User: The target is a DUF3489 domain-containing protein from Sphingomonadaceae.

Target sequence: MDDIQQTTESVSEAPAPARPSKAAAVIKLLSRNRGATLADIMEATHWQAHSARAFLSGVRKKRELLKEARRTGETSYRLAN

Starting antibody Fv, with heavy chain (HC) and light chain (LC) each numbered sequentially: VH: QVQLQESGPGLVKPSETLSLTCTVSGFSVEYRFGHWVRQAPGKGLEWLGVIDRNGKTQYNTPFTSRLTISVDTSKNQFSLKLSSVTAADTAVYYCARESDDAFDHWGQGTLVTVSS VL: EIVLTQSPDFQSVTPKEKVTITCRASQSVDEYLHWYQQKPDQSPKLLIKHINELESGIPSRFSGSGSGTDFTLTINSLEAEDAATYYCQQTLGSPYTFGQGTKLEIK

In silico complex, binder last:
């Protein structure tokens, strides 16, 4: 994808992009009543499993993160209100 | 980027085994649930079964004696075998993945005709 | 088994009009009620999950509502491309089941 342009700088940030960060996207998922599974987080961010787990560990240091089971038996995580 | 694709024979003789494979890309079968759904010509959708990331299955009641769903994580595939087929098993067969409690991606479907 | 009954089975509607399709479950399905669109010779496409959550890329003219056993898919200001069969689905428990479908034609 990037092999066509050979400039001294890679992609530079355009003025005020409207998209939320990957961290903000994960926080939005964790704020749902059903929360998010590890797979949900990995897909939303394109992170690997260990990175998604590291992010959850970081969130847990600052906020209460609940660990629950979905109807499927999957573990989900959500922020406590 | 998430894609599912059914493959397998389109014609199966009565009493034989229907065998299909779903090849997936854009996600790993070990992180999502794989489903099989079929649709007879002109009819509605019929759920057949599911396989989870641990290989555990659940089958729709009429199919418990004839249906086997399996997963091959090294190939990123899951498969369906339906034994002792009759003309009533003629249908388009879909594979689908479950994410966030719904079937958010489906294969294009493959018609399997059961005929002598 | 949870039976989902859709109404109507078939509806012919003029473009730009509002359409309402109902789905009634034989027992409560909580929030595990979803809607799919299937155009001729295509696979189903997820429109709405968890009663009222619109999937990414689906036009805002589609909406869902309801609770418990009674659910509604609403299409405001129909477009010709909306000619399709619509299915509700429950995923509260196995066996997962679909409604019988509602075929929508545009005049």
């Amino acid at each position: 994808m990037d092999d066509i342009q050979q400039t001294t700088e890679s992609v530079s940030e355009a003025p005020a992009p409207a998209r939320p960060s990957k961290a903000a996207a994960v926080i939005k998922l964790l704020s749902r009543n059903r929360g998010a599974t590890l797979a949900d987080i990995m897909e939303a961010t394109h992170w690997q499993a260990h990175s998604a787990r590291a992010f959850l560990s970081g969130v847990r240091k600052k906020r209460e993160l609940l660990k629950e089971a979905r109807r499927t038996g999957e573990t989900s995580y959500r922020l406590a209100n | 980027q998430v894609q599912l694709q059914e493959s397998g024979p389109g014609l199966v003789k009565p009493s034989e085994t229907l065998s299909l494979t779903c090849t997936v890309s854009g996600f790993s079968v070990e992180y999502r649930f794989g489903h099989w759904v079929r649709q007879a010509p002109g009819k509605g959708l019929e759920w057949l079964g599911v396989i989870d990331r641990n290989g555990k299955t659940q089958y729709n009641t009429p199919f418990t004696s004839r249906l086997t769903i399996s997963v091959d994580t090294s190939k990123n595939q899951f498969s369906l075998k339906l034994s002792s087929v009759t003309a009533a098993d003629t249908a388009v067969y879909y594979c689908a993945r479950e994410s966030d409690d719904a079937f958010d991606h489906w294969g294009q479907g493959t018609l399997v005709t059961v005929s002598s | 088994e949870i039976v989902l009954t859709q109404s109507p089975d078939f509806q012919s509607v003029t473009p730009k009009e509002k359409v309402t399709i109902t789905c009634r479950a034989s027992q409560s399905v909580d929030e595990y009620l979803h809607w799919y669109q299937q155009k001729p010779d295509q696979s189903p496409k997820l429109l709405i999950k968890h009663i009222n959550e619109l999937e990414s890329g689906i036009p805002s003219r589609f909406s869902g509502s309801g609770s418990g056993t009674d659910f509604t898919l609403t299409i405001n200001s129909l477009e010709a491309e909306d000619a399709a069969t619509y299915y509700c689905q429950q995923t509260l428990g196995s066996p997962y089941t679909f409604g019988q479908g509602t075929k929508l034609e545009i005049k």

Reply: All structures and binding effects here come from computational predictions of the complex, not from measurements.

User: What does HC D101R do?

Reply: HC D101, in CDR-H3, forms a salt bridge with target R71. With arginine, predicted binding is about the same, so the starting design remains the parent. The new side chain rests against target R70 but brings positive charge near R70 and R71. The pose shifts, losing several contacts with those two residues while LC E31 reaches target R34.

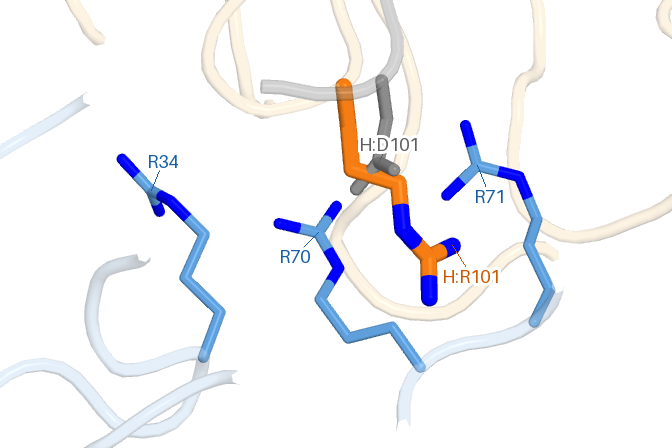
HC D101R near target R34, R70 and R71, with the old side chain gray, the new one orange and target residues blue. Dashes in these pictures mark polar contacts in a single prediction; the text counts only contacts that most of the models share.

User: And HC D101L?

Reply: This removes the same bridge to target R71. The design is predicted to bind more tightly and becomes the parent. Leucine lies against target R70, and the LC L92 backbone gains a hydrogen bond to target R71. Arginine has a hydrocarbon stem as well as a charged tip, which may explain why a nonpolar neighbor suits it.

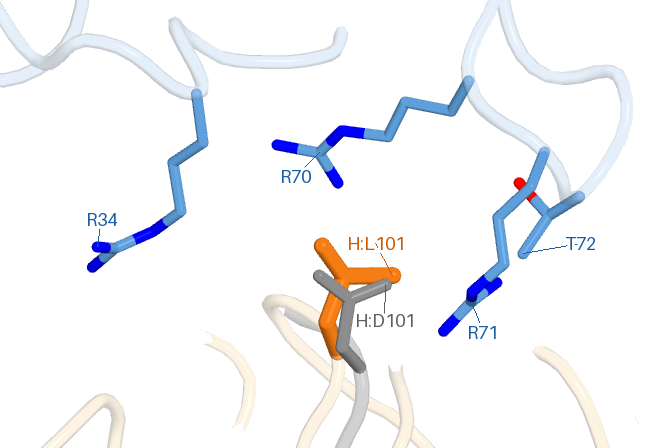
HC D101L with target R34, R70, R71 and T72.

User: What about LC Y96F?

Reply: LC Y96, in CDR-L3, both touches and hydrogen-bonds to target R71. The modelled interaction holds steady, and the parent stays. Phenylalanine keeps the ring contact without the hydroxyl, suggesting that the hydrogen bond adds little.

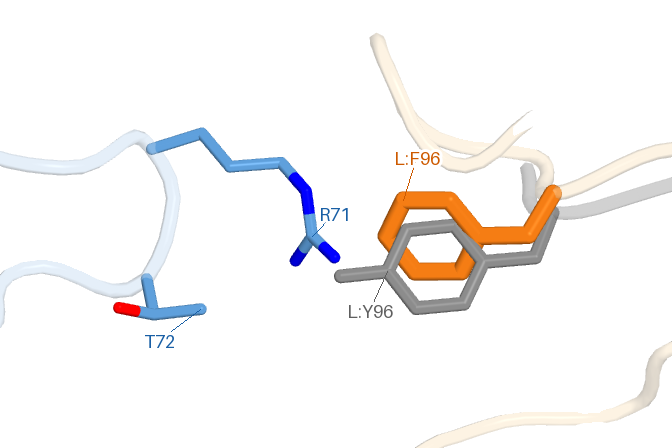
LC Y96F beside target R71.

User: How does HC F33S fare?

Reply: The HC F33 ring, in CDR-H1, sits against target T72 and E74. The design performs like the parent in silico and is not kept. Serine only grazes those residues, though new contacts elsewhere, including a hydrogen bond from HC R32 to the target A39 backbone, may compensate.

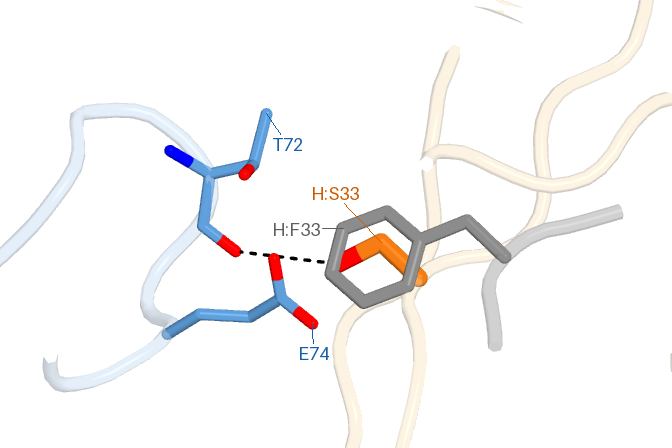
HC F33S with target T72 and E74.

User: What happens with HC D100Y?

Reply: HC D100, in CDR-H3, makes salt bridges with target R32, R34 and R70, despite lying near target D40. The mutant is predicted to bind far more weakly. No reliable pose emerges, so its contacts are unknown, but a bulky, neutral ring probably cannot replace a compact negative charge among these arginines.

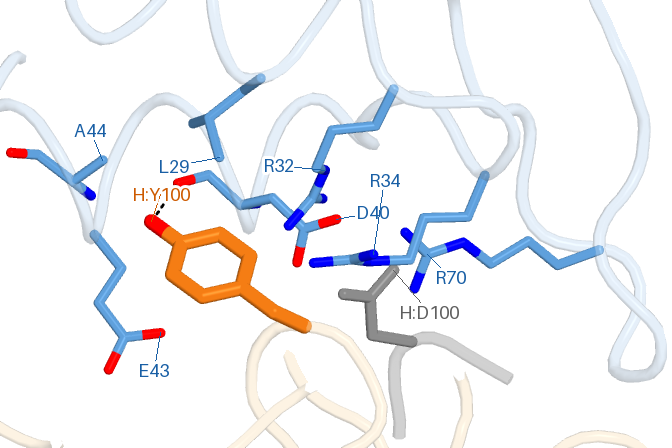
HC D100Y with nearby target residues, including R32, R34, D40 and R70.

User: What if HC R97N, LC Y32E and LC H50W come together?

Reply: HC R97 pairs with target E43, LC Y32 brushes target R34, and LC H50 presses against and hydrogen-bonds to that same arginine. The modelled interaction gets much weaker. HC N97 has no stable contact, LC E32 bridges to target R71, and LC W50 touches R34 without the hydrogen bond. HC R32 also loses its bridge to target D40, and HC L101 leaves target R70. These losses seem to outweigh the gains, but no single mutation can be blamed.

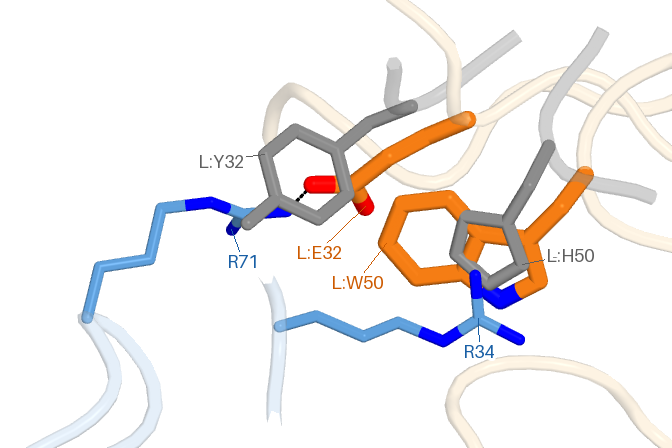
LC H50W and LC Y32E with target R34 and R71.

User: What does LC L92W change?

Reply: LC L92, in CDR-L3, hydrogen-bonds to target R71 through its backbone. Predicted binding is essentially unchanged, and leucine stays. Tryptophan keeps that bond, plausibly because it needs no particular side chain, although HC D100 loses its bridge to target R70.

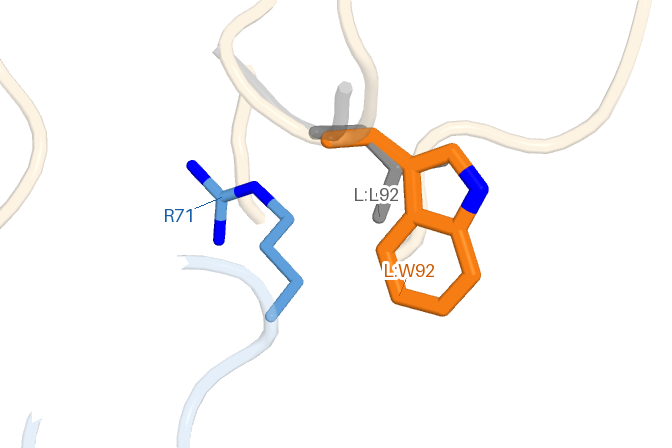
LC L92W beside target R71.

User: And HC R97Y?

Reply: HC R97, at the base of CDR-H3, forms a salt bridge with target E43. This design underperforms in silico. Tyrosine finds no lasting contact, and although HC S99 picks up a hydrogen bond to E43, that is probably a poor substitute for the charge pair.

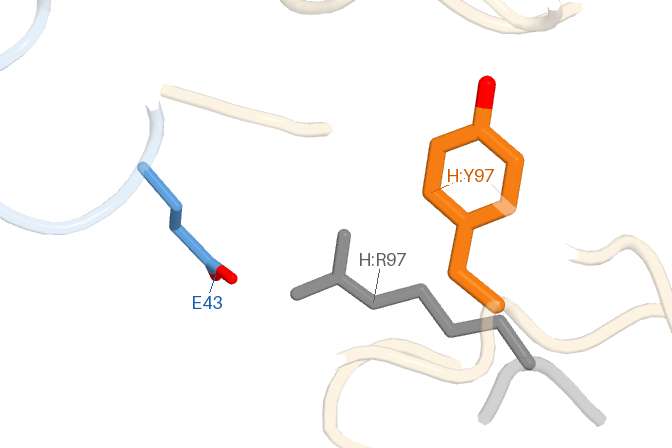
HC R97Y near target E43.

User: How about HC L101W?

Reply: The parent's leucine rests against target R70. With tryptophan, the modelled interaction gets weaker. The ring touches both target R70 and R71, but HC D100 loses its bridge to R70 and LC L92 its bond to R71. Arginine here also cost that bridge, so large side chains may disturb their neighbors enough to cancel the benefit of packing.

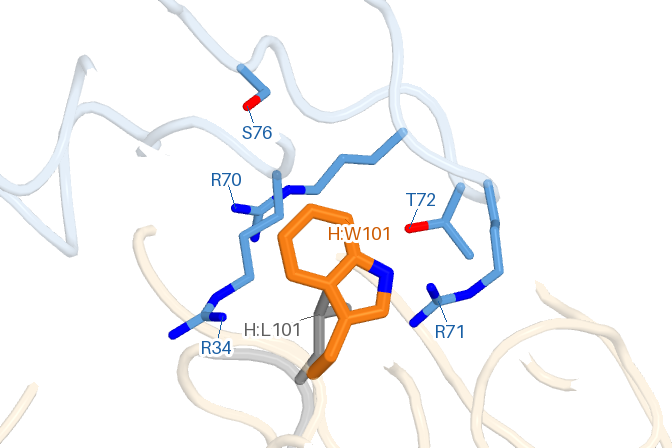
HC L101W among target R34, R70, R71, T72 and S76.

User: What comes of combining HC F27M, F33L and D100E?

Reply: HC F27 skims target E43, HC F33 lies against target T72 and E74, and HC D100 engages target R32, R34 and R70. The combination underperforms by a wide margin in silico. HC M27 contacts target A39 and E43, while HC L33 keeps only T72. HC E100 loses the R70 bridge and presses against the like-charged target D40. The HC L101 packing and LC H50 hydrogen bond also disappear. Glutamate may be too long here, though this design does not isolate it.

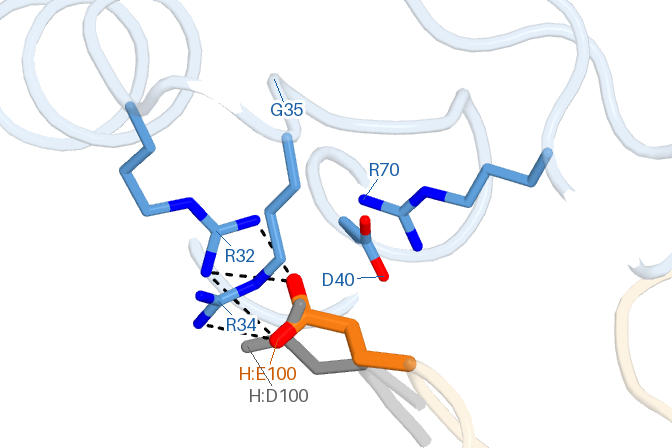
HC D100E with target R32, R34, G35, D40 and R70.

User: What about LC Y32D?

Reply: LC Y32, in CDR-L1, makes only glancing contact with target R34. The design is predicted to bind about as well as the parent, which stays. Aspartate finds no consistent partner, suggesting that adding negative charge near a basic patch is not enough by itself.

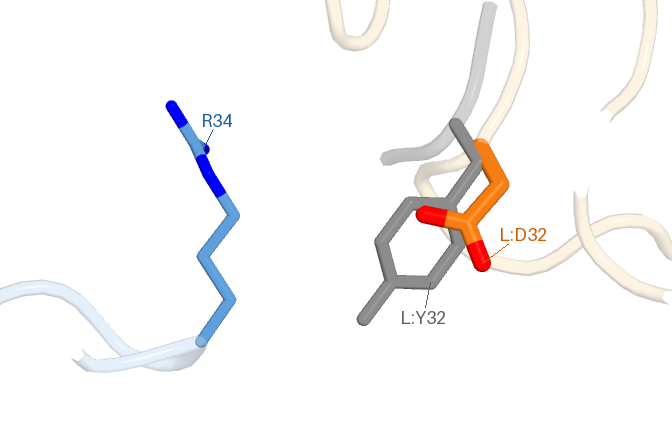
LC Y32D near target R34.

User: How does HC R32Y do?

Reply: HC R32, in CDR-H1, lies across target A39 and bridges to target D40 and E43. The tyrosine version is predicted to bind more weakly. It keeps the A39 contact and hydrogen-bonds to E43, so the likely cost is the missing positive charge against this acidic helix.

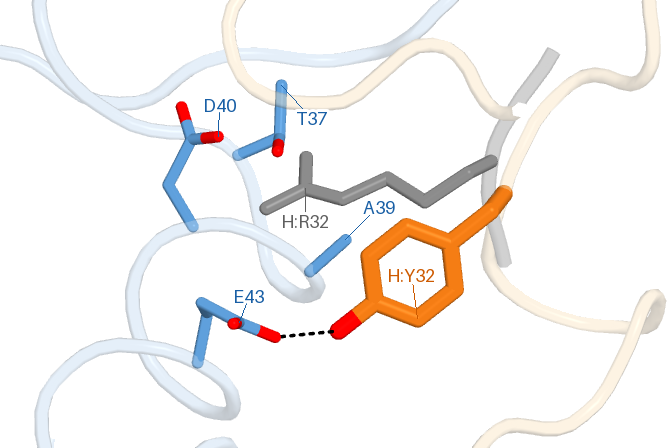
HC R32Y with target T37, A39, D40 and E43.

User: And HC R32S, HC D100G and LC E53K together?

Reply: All three original residues form salt bridges: HC R32 with target D40 and E43, HC D100 with the target's arginine cluster, and LC E53, in CDR-L2, with target R34. The modelled interaction gets far weaker, and the antibody cannot be placed with confidence. Removing two charges and reversing another probably spoils the electrostatic match, although their separate effects are unknown.

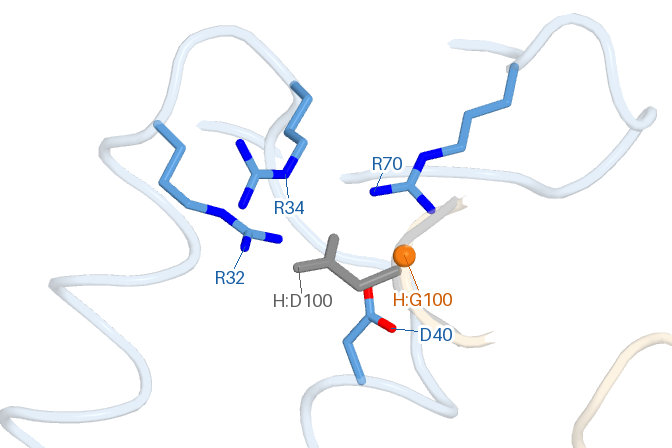
HC D100G laid onto the parent's pose, with target R32, R34, D40 and R70.

User: What do HC Y31F, R53K and S99A do together?

Reply: In the parent, HC Y31 in CDR-H1 leans on target M42, HC R53 in CDR-H2 has no stable contact, and HC S99 in CDR-H3 grazes target E43. This design outperforms in silico and becomes the parent. HC F31 still meets M42, while HC K53 and A99 make no persistent contacts. Phenylalanine may suit the nonpolar methionine, but the contacts neither explain the gain nor single out a mutation.

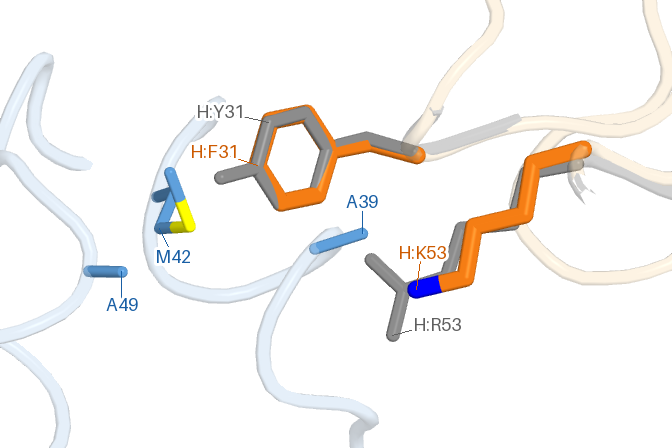
HC Y31F and HC R53K with target A39, M42 and A49.

User: What about LC Y96L?

Reply: In this parent, LC Y96 only just reaches target R71. The modelled interaction gets stronger with leucine, and the mutation is kept. Leucine settles against R71. Phenylalanine also touched it in an earlier parent without a gain, so the smaller, branched shape may matter more than losing the hydroxyl.

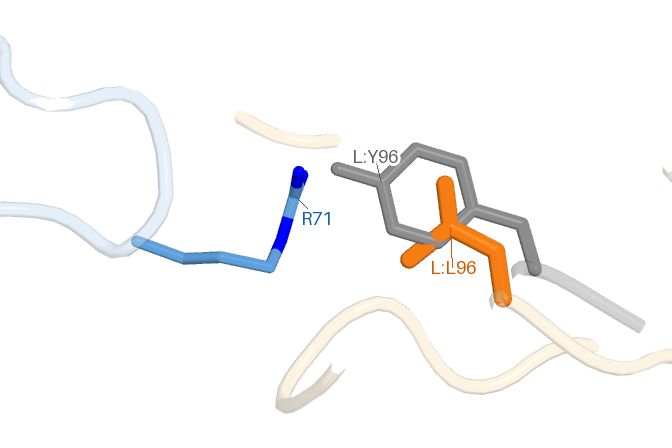
LC Y96L beside target R71.

User: Which design is best overall?

Reply: It carries HC Y31F, R53K, S99A and D101L with LC Y96L. It is predicted to bind far more tightly than the starting design, and its interface is modelled with confidence.

Its sequence: VH: QVQLQESGPGLVKPSETLSLTCTVSGFSVEFRFGHWVRQAPGKGLEWLGVIDKNGKTQYNTPFTSRLTISVDTSKNQFSLKLSSVTAADTAVYYCAREADLAFDHWGQGTLVTVSS VL: EIVLTQSPDFQSVTPKEKVTITCRASQSVDEYLHWYQQKPDQSPKLLIKHINELESGIPSRFSGSGSGTDFTLTINSLEAEDAATYYCQQTLGSPLTFGQGTKLEIK

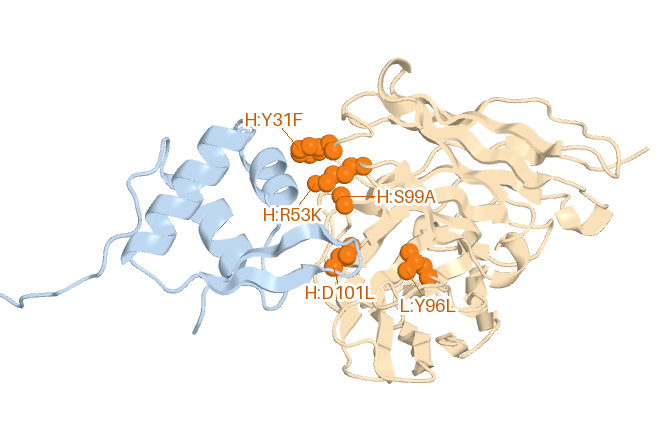
The whole final complex, with the target pale blue, the binder pale orange and side chains that differ from the start as orange spheres.

User: What does this target want from a binder?

Reply: The predictions favor matching charges on two patches. The acidic helix takes arginines, with HC R32 facing target D40 and E43, and HC R97 facing E43. The cluster of target R32, R34 and R70 takes a compact aspartate at HC 100. Around it, LC E31, H50 and E53 meet target R34, while HC E98 and the LC T91 backbone hold target R71, though none of these supporting positions is tested alone.

Beside those charges, the predictions favor moderately sized nonpolar side chains: leucine at HC 101 against target R70, and leucine at LC 96 against target R71. An aromatic ring at HC 31 covers target M42. HC 33, LC 32 and LC 92 each tolerate the single mutation tried, without predicted gain.

The models argue against replacing HC R32, R97 or D100 with neutral residues and against tryptophan at HC 101. Less certainly, since these come only in combinations, they also discourage lengthening HC D100, enlarging LC H50 or reversing the charge of LC E53.